Researcher: The target is bacterial 6-phospho-beta-glucosidase A.

Target sequence: MAAFPHNFLWGAATAAYQVEGGHDADGKGPSIWDIYSHLPGTTFEGTTGDIAVDHYHRFREDVALMAEMGLQSYRFSISWPRLLPAGRGKVNEAGVQFYSDLIDELLAHNIEPMITLYHWDLPQALQDEGGWEARTTAEAFAEYARLCYARFGSRVKLWATFNETIVFIGHGYINGLHPPAVRDPARAIQACHHVFIAHALAVKAFREMAVAGEIGFVNVLQPHTPLTDSEADIKATELADAIHTHWLYDPVLKGTYPADLLAQTQALWGYLALLQATTRCSVTTAATLSV

Starting minibinder: GIEGKDATINIKIQLYIFILSKDKTPRPIILLDLFDKKKGPLYSFFLMTKDFELAEEIVEILEKELKKKTLEESIEYLRENFFSSSYSF

A model of the two together, with the target as the first chain:
Amino acid sequence: MAAFPHNFLWGAATAAYQVEGGHDADGKGPSIWDIYSHLPGTTFEGTTGDIAVDHYHRFREDVALMAEMGLQSYRFSISWPRLLPAGRGKVNEAGVQFYSDLIDELLAHNIEPMITLYHWDLPQALQDEGGWEARTTAEAFAEYARLCYARFGSRVKLWATFNETIVFIGHGYINGLHPPAVRDPARAIQACHHVFIAHALAVKAFREMAVAGEIGFVNVLQPHTPLTDSEADIKATELADAIHTHWLYDPVLKGTYPADLLAQTQALWGYLALLQATTRCSVTTAATLSV
Amino acid sequence: GIEGKDATINIKIQLYIFILSKDKTPRPIILLDLFDKKKGPLYSFFLMTKDFELAEEIVEILEKELKKKTLEESIEYLRENFFSSSYSF
Repeated sequence: MAAFPHNFLWGAATAAYQVEGGHDADGKGPSIWDIYSHLPGTTFEGTTGDIAVDHYHRFREDVALMAEMGLQSYRFSISWPRLLPAGRGKVNEAGVQFYSDLIDELLAHNIEPMITLYHWDLPQALQDEGGWEARTTAEAFAEYARLCYARFGSRVKLWATFNETIVFIGHGYINGLHPPAVRDPARAIQACHHVFIAHALAVKAFREMAVAGEIGFVNVLQPHTPLTDSEADIKATELADAIHTHWLYDPVLKGTYPADLLAQTQALWGYLALLQATTRCSVTTAATLSV
Repeated sequence: GIEGKDATINIKIQLYIFILSKDKTPRPIILLDLFDKKKGPLYSFFLMTKDFELAEEIVEILEKELKKKTLEESIEYLRENFFSSSYSF
């Protein structure tokens, strides 16, 4: 038996679309995944079999299971269109109440909530206006984030803005496997830029509202491995690692991304096209294959 | 991914980074997914720590241990060695 240090947090992790059900319950607006999910092969990664498919109605049973297992935390995402059915403006109070009740239930069992603001389920109303390719979506995200901070910030101390930006941009805009099912690197770069703006605006709002706790972003760690030992594949891997480190993380880490966008857009376009054509990330590739 | 001892169960372990905006400190996250080829996803667990070397060691341990176990054995292993551990930021 290995005695592990006391310096870690164990929990369950879910994405709203994958576990909540109730896709049109109590005033929820549709998401792009609600529209897309009827296509074969669209199963989300990270879904759990012991968390009920209808988490929206059965969350107390699911929390009781987490407590029985001894889990110390629960990372869940909020369905943006459950709170703001059109992506902005009118608040759906029933959706707010669901997440408020979930948070209270977790705390009653000494389970630490961790909120992910965005796990791929963009409100369809915002997609209809351009989705992540429009700057107005980034502004709407900031409004949504402020709502979450106002309603949940006193009880939730751990926040992530985005889950796996490179994945939902890559699958949504490069290879077309996720909604909006685009295959256009130039559009992918534009969408990714607005996601970075949205992150920056949400972090700014978090600080302005003096929310207690911590906020950050989550992305998959992708140590790139050459497809072959060829010199071309090795060079492609080195470029992908450099881009991943400097162009996808540096704007968020340094807080300067919009000022450098034009130069980085051209490099990022090359990186995304190259990643699609030549590079395999063993961790990400394994996740895709297990569906 | 890693197939468990039962051929109908797939195990996927992914390493993520949670980057805090305040001080840019990276915190590794291990995501552990257990899948059934017929039923689909069964469990999704995460572990977050402040220590990358610990996270890498845990990934190696999980890969070695869980590939030798059935689903039930894997859950019991996780309960005994991970779920009861204390958390500290």

Modeller: All structures and effects on binding here come from computation rather than measurement.

Researcher: What does the binder make of L20->F + S21->A + F35->Y?

Modeller: L20 rests against target E214, while S21 contacts target V203 and I215 and hydrogen-bonds to I215 and R207. F35 has no steady partner. Predicted binding is stronger, so this becomes the template, the design that further swaps build on. A21 keeps the packing and the backbone pairing with I215 but drops serine's other hydrogen bonds. F20 still meets E214, Y35 stays free, and the pose shifts. Alanine may suit its nonpolar neighbours, but no single swap can be credited.

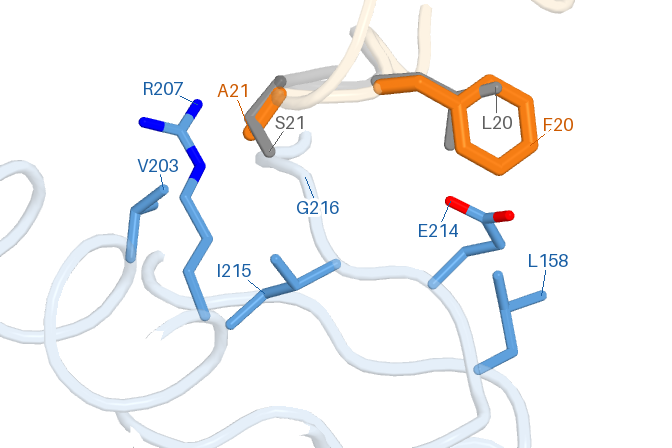
S21->A and L20->F near target V203, E214 and I215, with old side chains gray, new ones orange and target residues blue. In every panel, a dashed line is a polar contact in that particular model; a bond that most other predictions lack is treated as absent in the text.

Researcher: And Y16->F + A21->F + I58->D?

Modeller: Y16 hydrogen-bonds to target E164 and lies along V218, N219 and V220. A21 meets target V203 and I215, and I58 covers target F4 and F8. The variant is predicted to bind far worse, and the template stays. It cannot be placed reliably, so its contacts are unknown. A lost hydroxyl, crowding at 21 or a charge beside aromatic rings could each contribute.

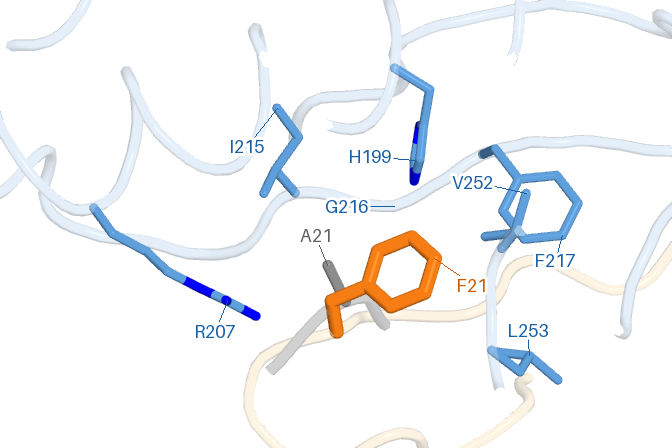
A21->F with target R207, I215 and F217.

Researcher: What about Y16->Q alone, replacing the ring beside target E164?

Modeller: It is expected to be a stronger binder and becomes the template. Q16 hydrogen-bonds to target R75, N163 and E164 while still touching V218. Its flexible amide both donates and accepts hydrogen bonds, which probably suits this polar cluster better than tyrosine does.

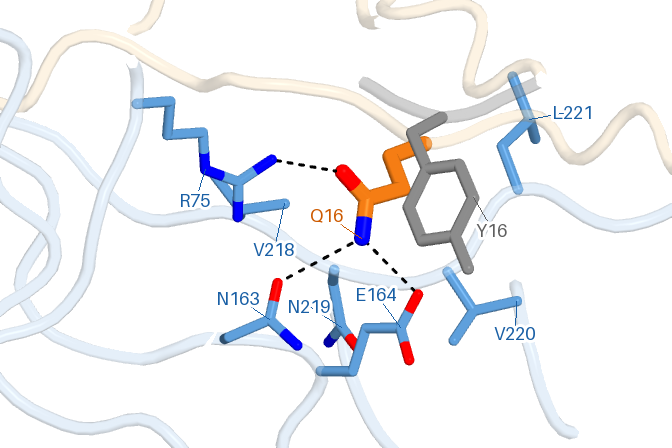
Y16->Q among target R75, N163, E164 and V218.

Researcher: Next door in the binder's first strand, how does I17->V fare?

Modeller: I17 pairs its backbone with target N219 and leans on L221 and Y249. Predicted binding is about the same, so the template keeps isoleucine. Valine loses the packing but preserves the backbone bond, which may matter more. New contacts elsewhere in the shifted pose could also compensate.

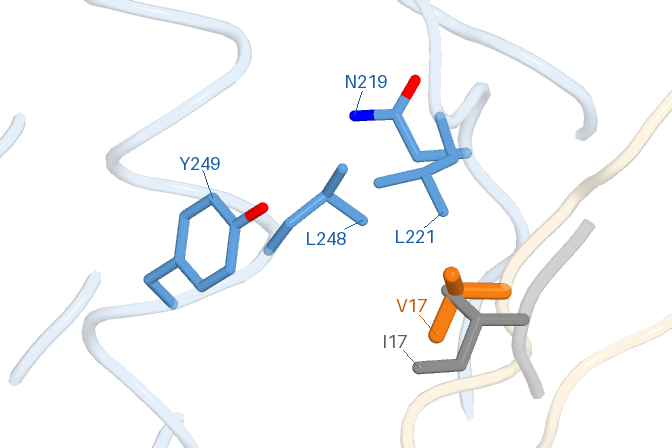
I17->V beside target N219, L221 and Y249.

Researcher: Suppose the round is L15->V + I17->M + F83->Y.

Modeller: L15 and I17 pair with the target backbone and touch its L221, while F83, in the second helix, sits against target W10, M69 and L71. The set is predicted to be tolerated, without gain, and is left aside. Both backbone bonds survive and V15 still touches L221, but M17 loses its packing and Y83 only grazes W10. New contacts with target F4 and P5 may offset this.

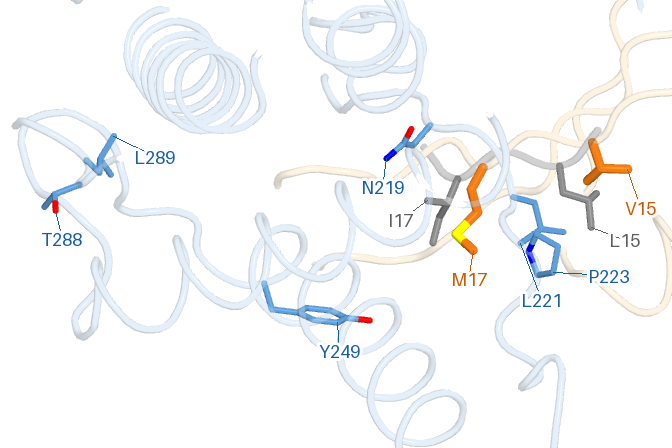
I17->M and L15->V near target N219, L221 and Y249.

Researcher: Binder Q14 has no steady target contact. What does Q14->K do?

Modeller: Predicted binding hardly changes, and Q14 stays. Lysine forms a salt bridge with target E164, but the pose moves and binder F83 leaves target M69 and L71. Gains and losses may cancel.

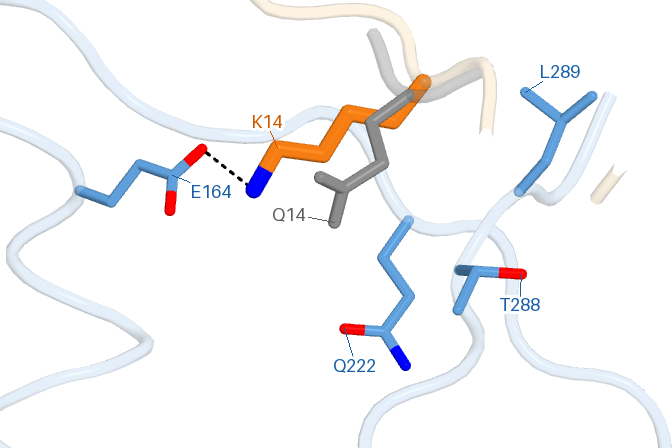
Q14->K with target E164 and Q222.

Researcher: And Y87->L, in the binder's tail, where tyrosine touches target N7 and F8?

Modeller: The variant is about as likely to bind, by the model, and is not adopted. Leucine merely brushes target Q72, suggesting that the tyrosine's contacts contribute little.

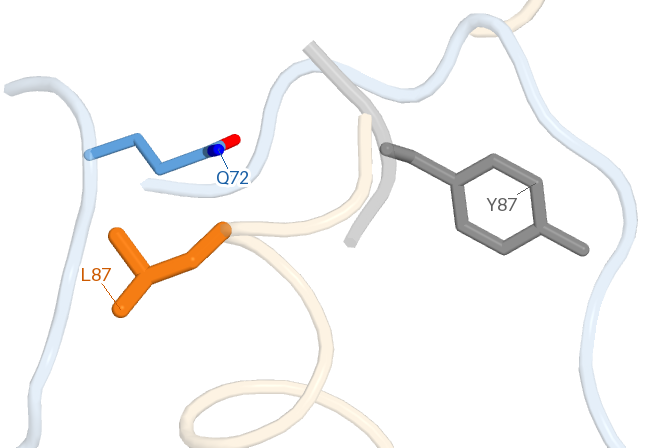
Y87->L near target Q72, with the old binder laid onto the new pose.

Researcher: What happens with I75->R in the second helix?

Modeller: I75 makes no lasting contact with the target. The swap is predicted to be damaging, so it is dropped. Arginine finds no steady partner either, and the contacts do not explain the result.

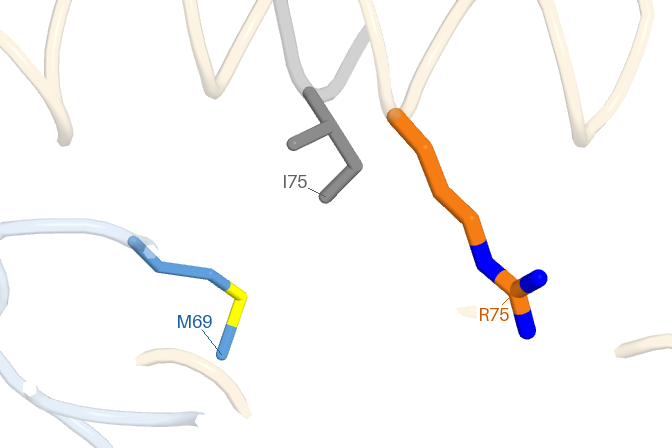
I75->R with target M69.

Researcher: In the third strand, binder L47 lies against target F8 and W10. How about L47->S?

Modeller: This is predicted to bind better and becomes the template. Serine keeps only the W10 contact, and the pose shifts: binder F46 reaches target M114 and binder L62 reaches W10, although binder M48 loses its backbone bond to target L9. The smaller side chain may let the surrounding surfaces settle together more favorably.

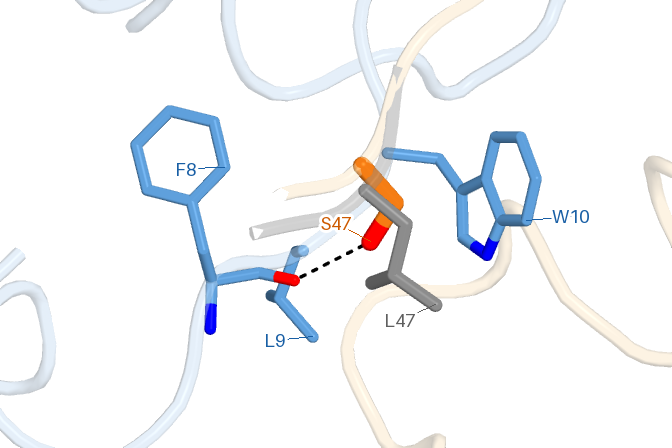
L47->S beside target F8, L9 and W10.

Researcher: What comes of I9->M + Q16->Y + K39->L?

Modeller: Of these, only Q16 steadily engages the target, at R75, N163, E164 and V218. Predicted binding is weaker, and the template stands. Tyrosine bonds to E164 but not R75 or N163, while the other new residues remain unengaged. That fits the earlier preference for glutamine, though the accompanying swaps and shifted pose may contribute.

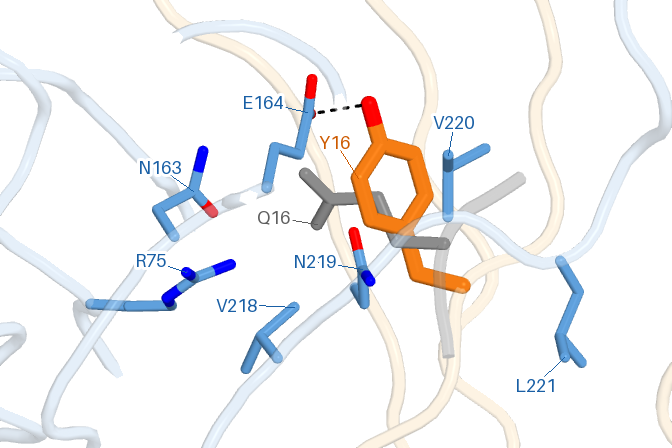
Q16->Y among target R75, N163, E164 and V220.

Researcher: Does I11->P matter, at a first-strand position with no regular target partner?

Modeller: It is predicted to be tolerated, with no advantage, and is not kept. Proline also has no partner. Elsewhere, binder I19 gains target L253 and binder K22 loses its salt bridge to target E214. Proline often disrupts strands, so this position may need little regular backbone pairing.

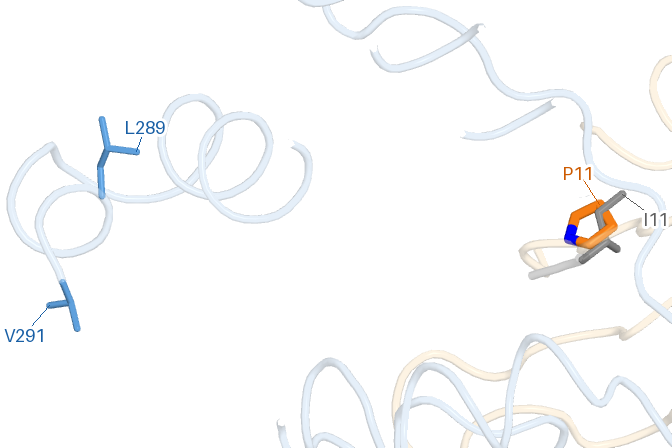
I11->P near target L289 and V291.

Researcher: Binder L32, in the second strand, just skims target W10. What about L32->Y?

Modeller: It is expected to be a far weaker binder, so leucine stays. Tyrosine does settle against W10, but binder F45 loses W10, F46 loses target M114, and Y43 trades target M69 for other partners. The larger ring may displace the third strand from its hydrophobic contacts.

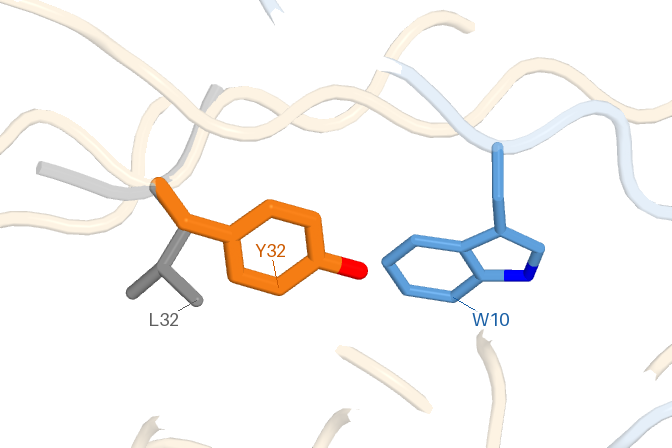
L32->Y beside target W10.

Researcher: And I9->L, at a binder loop position without stable target contacts?

Modeller: Predicted binding is essentially unchanged, as is the template. The pose shifts, but leucine gains no partner, consistent with a conservative swap outside the interface.

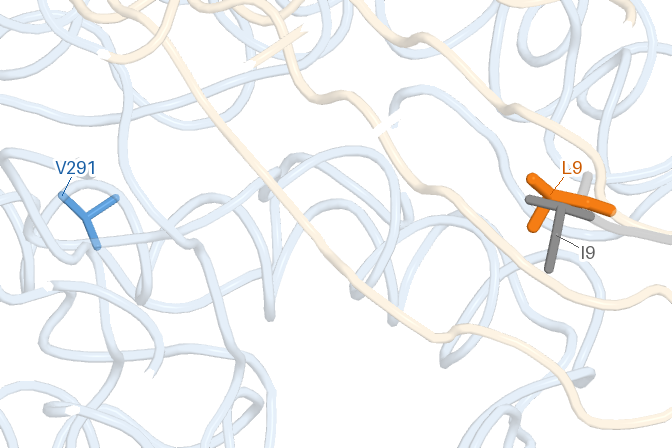
I9->L with target V291.

Researcher: What does F46->W do?

Modeller: F46 pairs its backbone with target G11 and nestles among G11, A12, A13, S73, Y74, R75 and M114. The variant is predicted to bind about equally well and is not carried forward. Tryptophan keeps much of the packing and adds hydrogen bonds to S73 and the A12 backbone, but loses Y74, while binder M48 leaves M114. The new bonds may only repay those losses and the cost of burying a polar group.

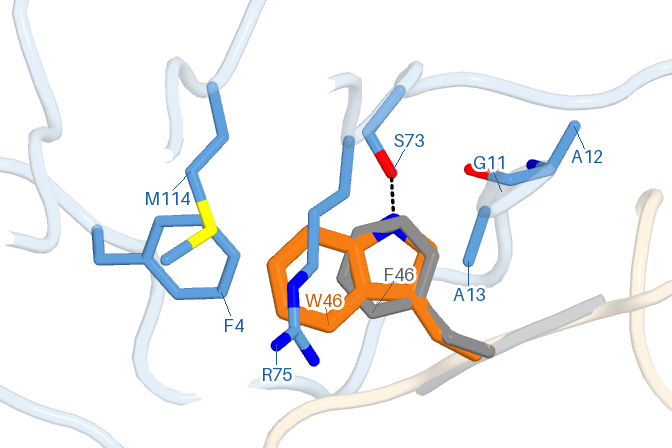
F46->W among target G11, A12, S73 and M114.

Researcher: Which design is best overall?

Modeller: The template carrying L20->F + S21->A + F35->Y + Y16->Q + L47->S. It is predicted to bind far better than the start, with a confidently modelled interface.

Its sequence is: GIEGKDATINIKIQLQIFIFAKDKTPRPIILLDLYDKKKGPLYSFFSMTKDFELAEEIVEILEKELKKKTLEESIEYLRENFFSSSYSF

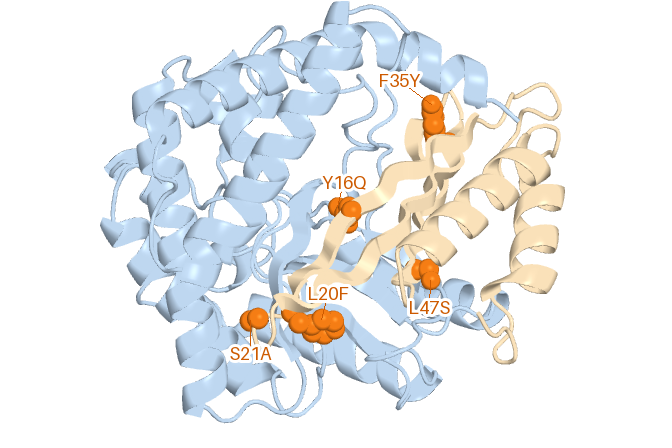
The final complex, with the target pale blue, the binder pale orange and side chains that differ from the start as orange spheres.

Researcher: So what does this target want from a binder?

Modeller: The predictions favor backbone pairing along its strands: binder I17, I19 and A21 with target N219, F217 and I215, and binder S44 and F46 with target A13 and G11. They favor glutamine at binder position 16 for the target's polar R75, N163 and E164, and a small serine over leucine at 47. Aromatic rings cover the hydrophobic patches, with binder F45, F82 and F83 around target W10, and F18 and F46 by target M114. Position 46 also accepts tryptophan, and 17 tolerates other nonpolar side chains.

They disfavor tyrosine at 32, arginine at 75, and the combination of phenylalanines at 16 and 21 with aspartate at 58. An added contact need not improve predicted binding when existing packing is lost alongside it.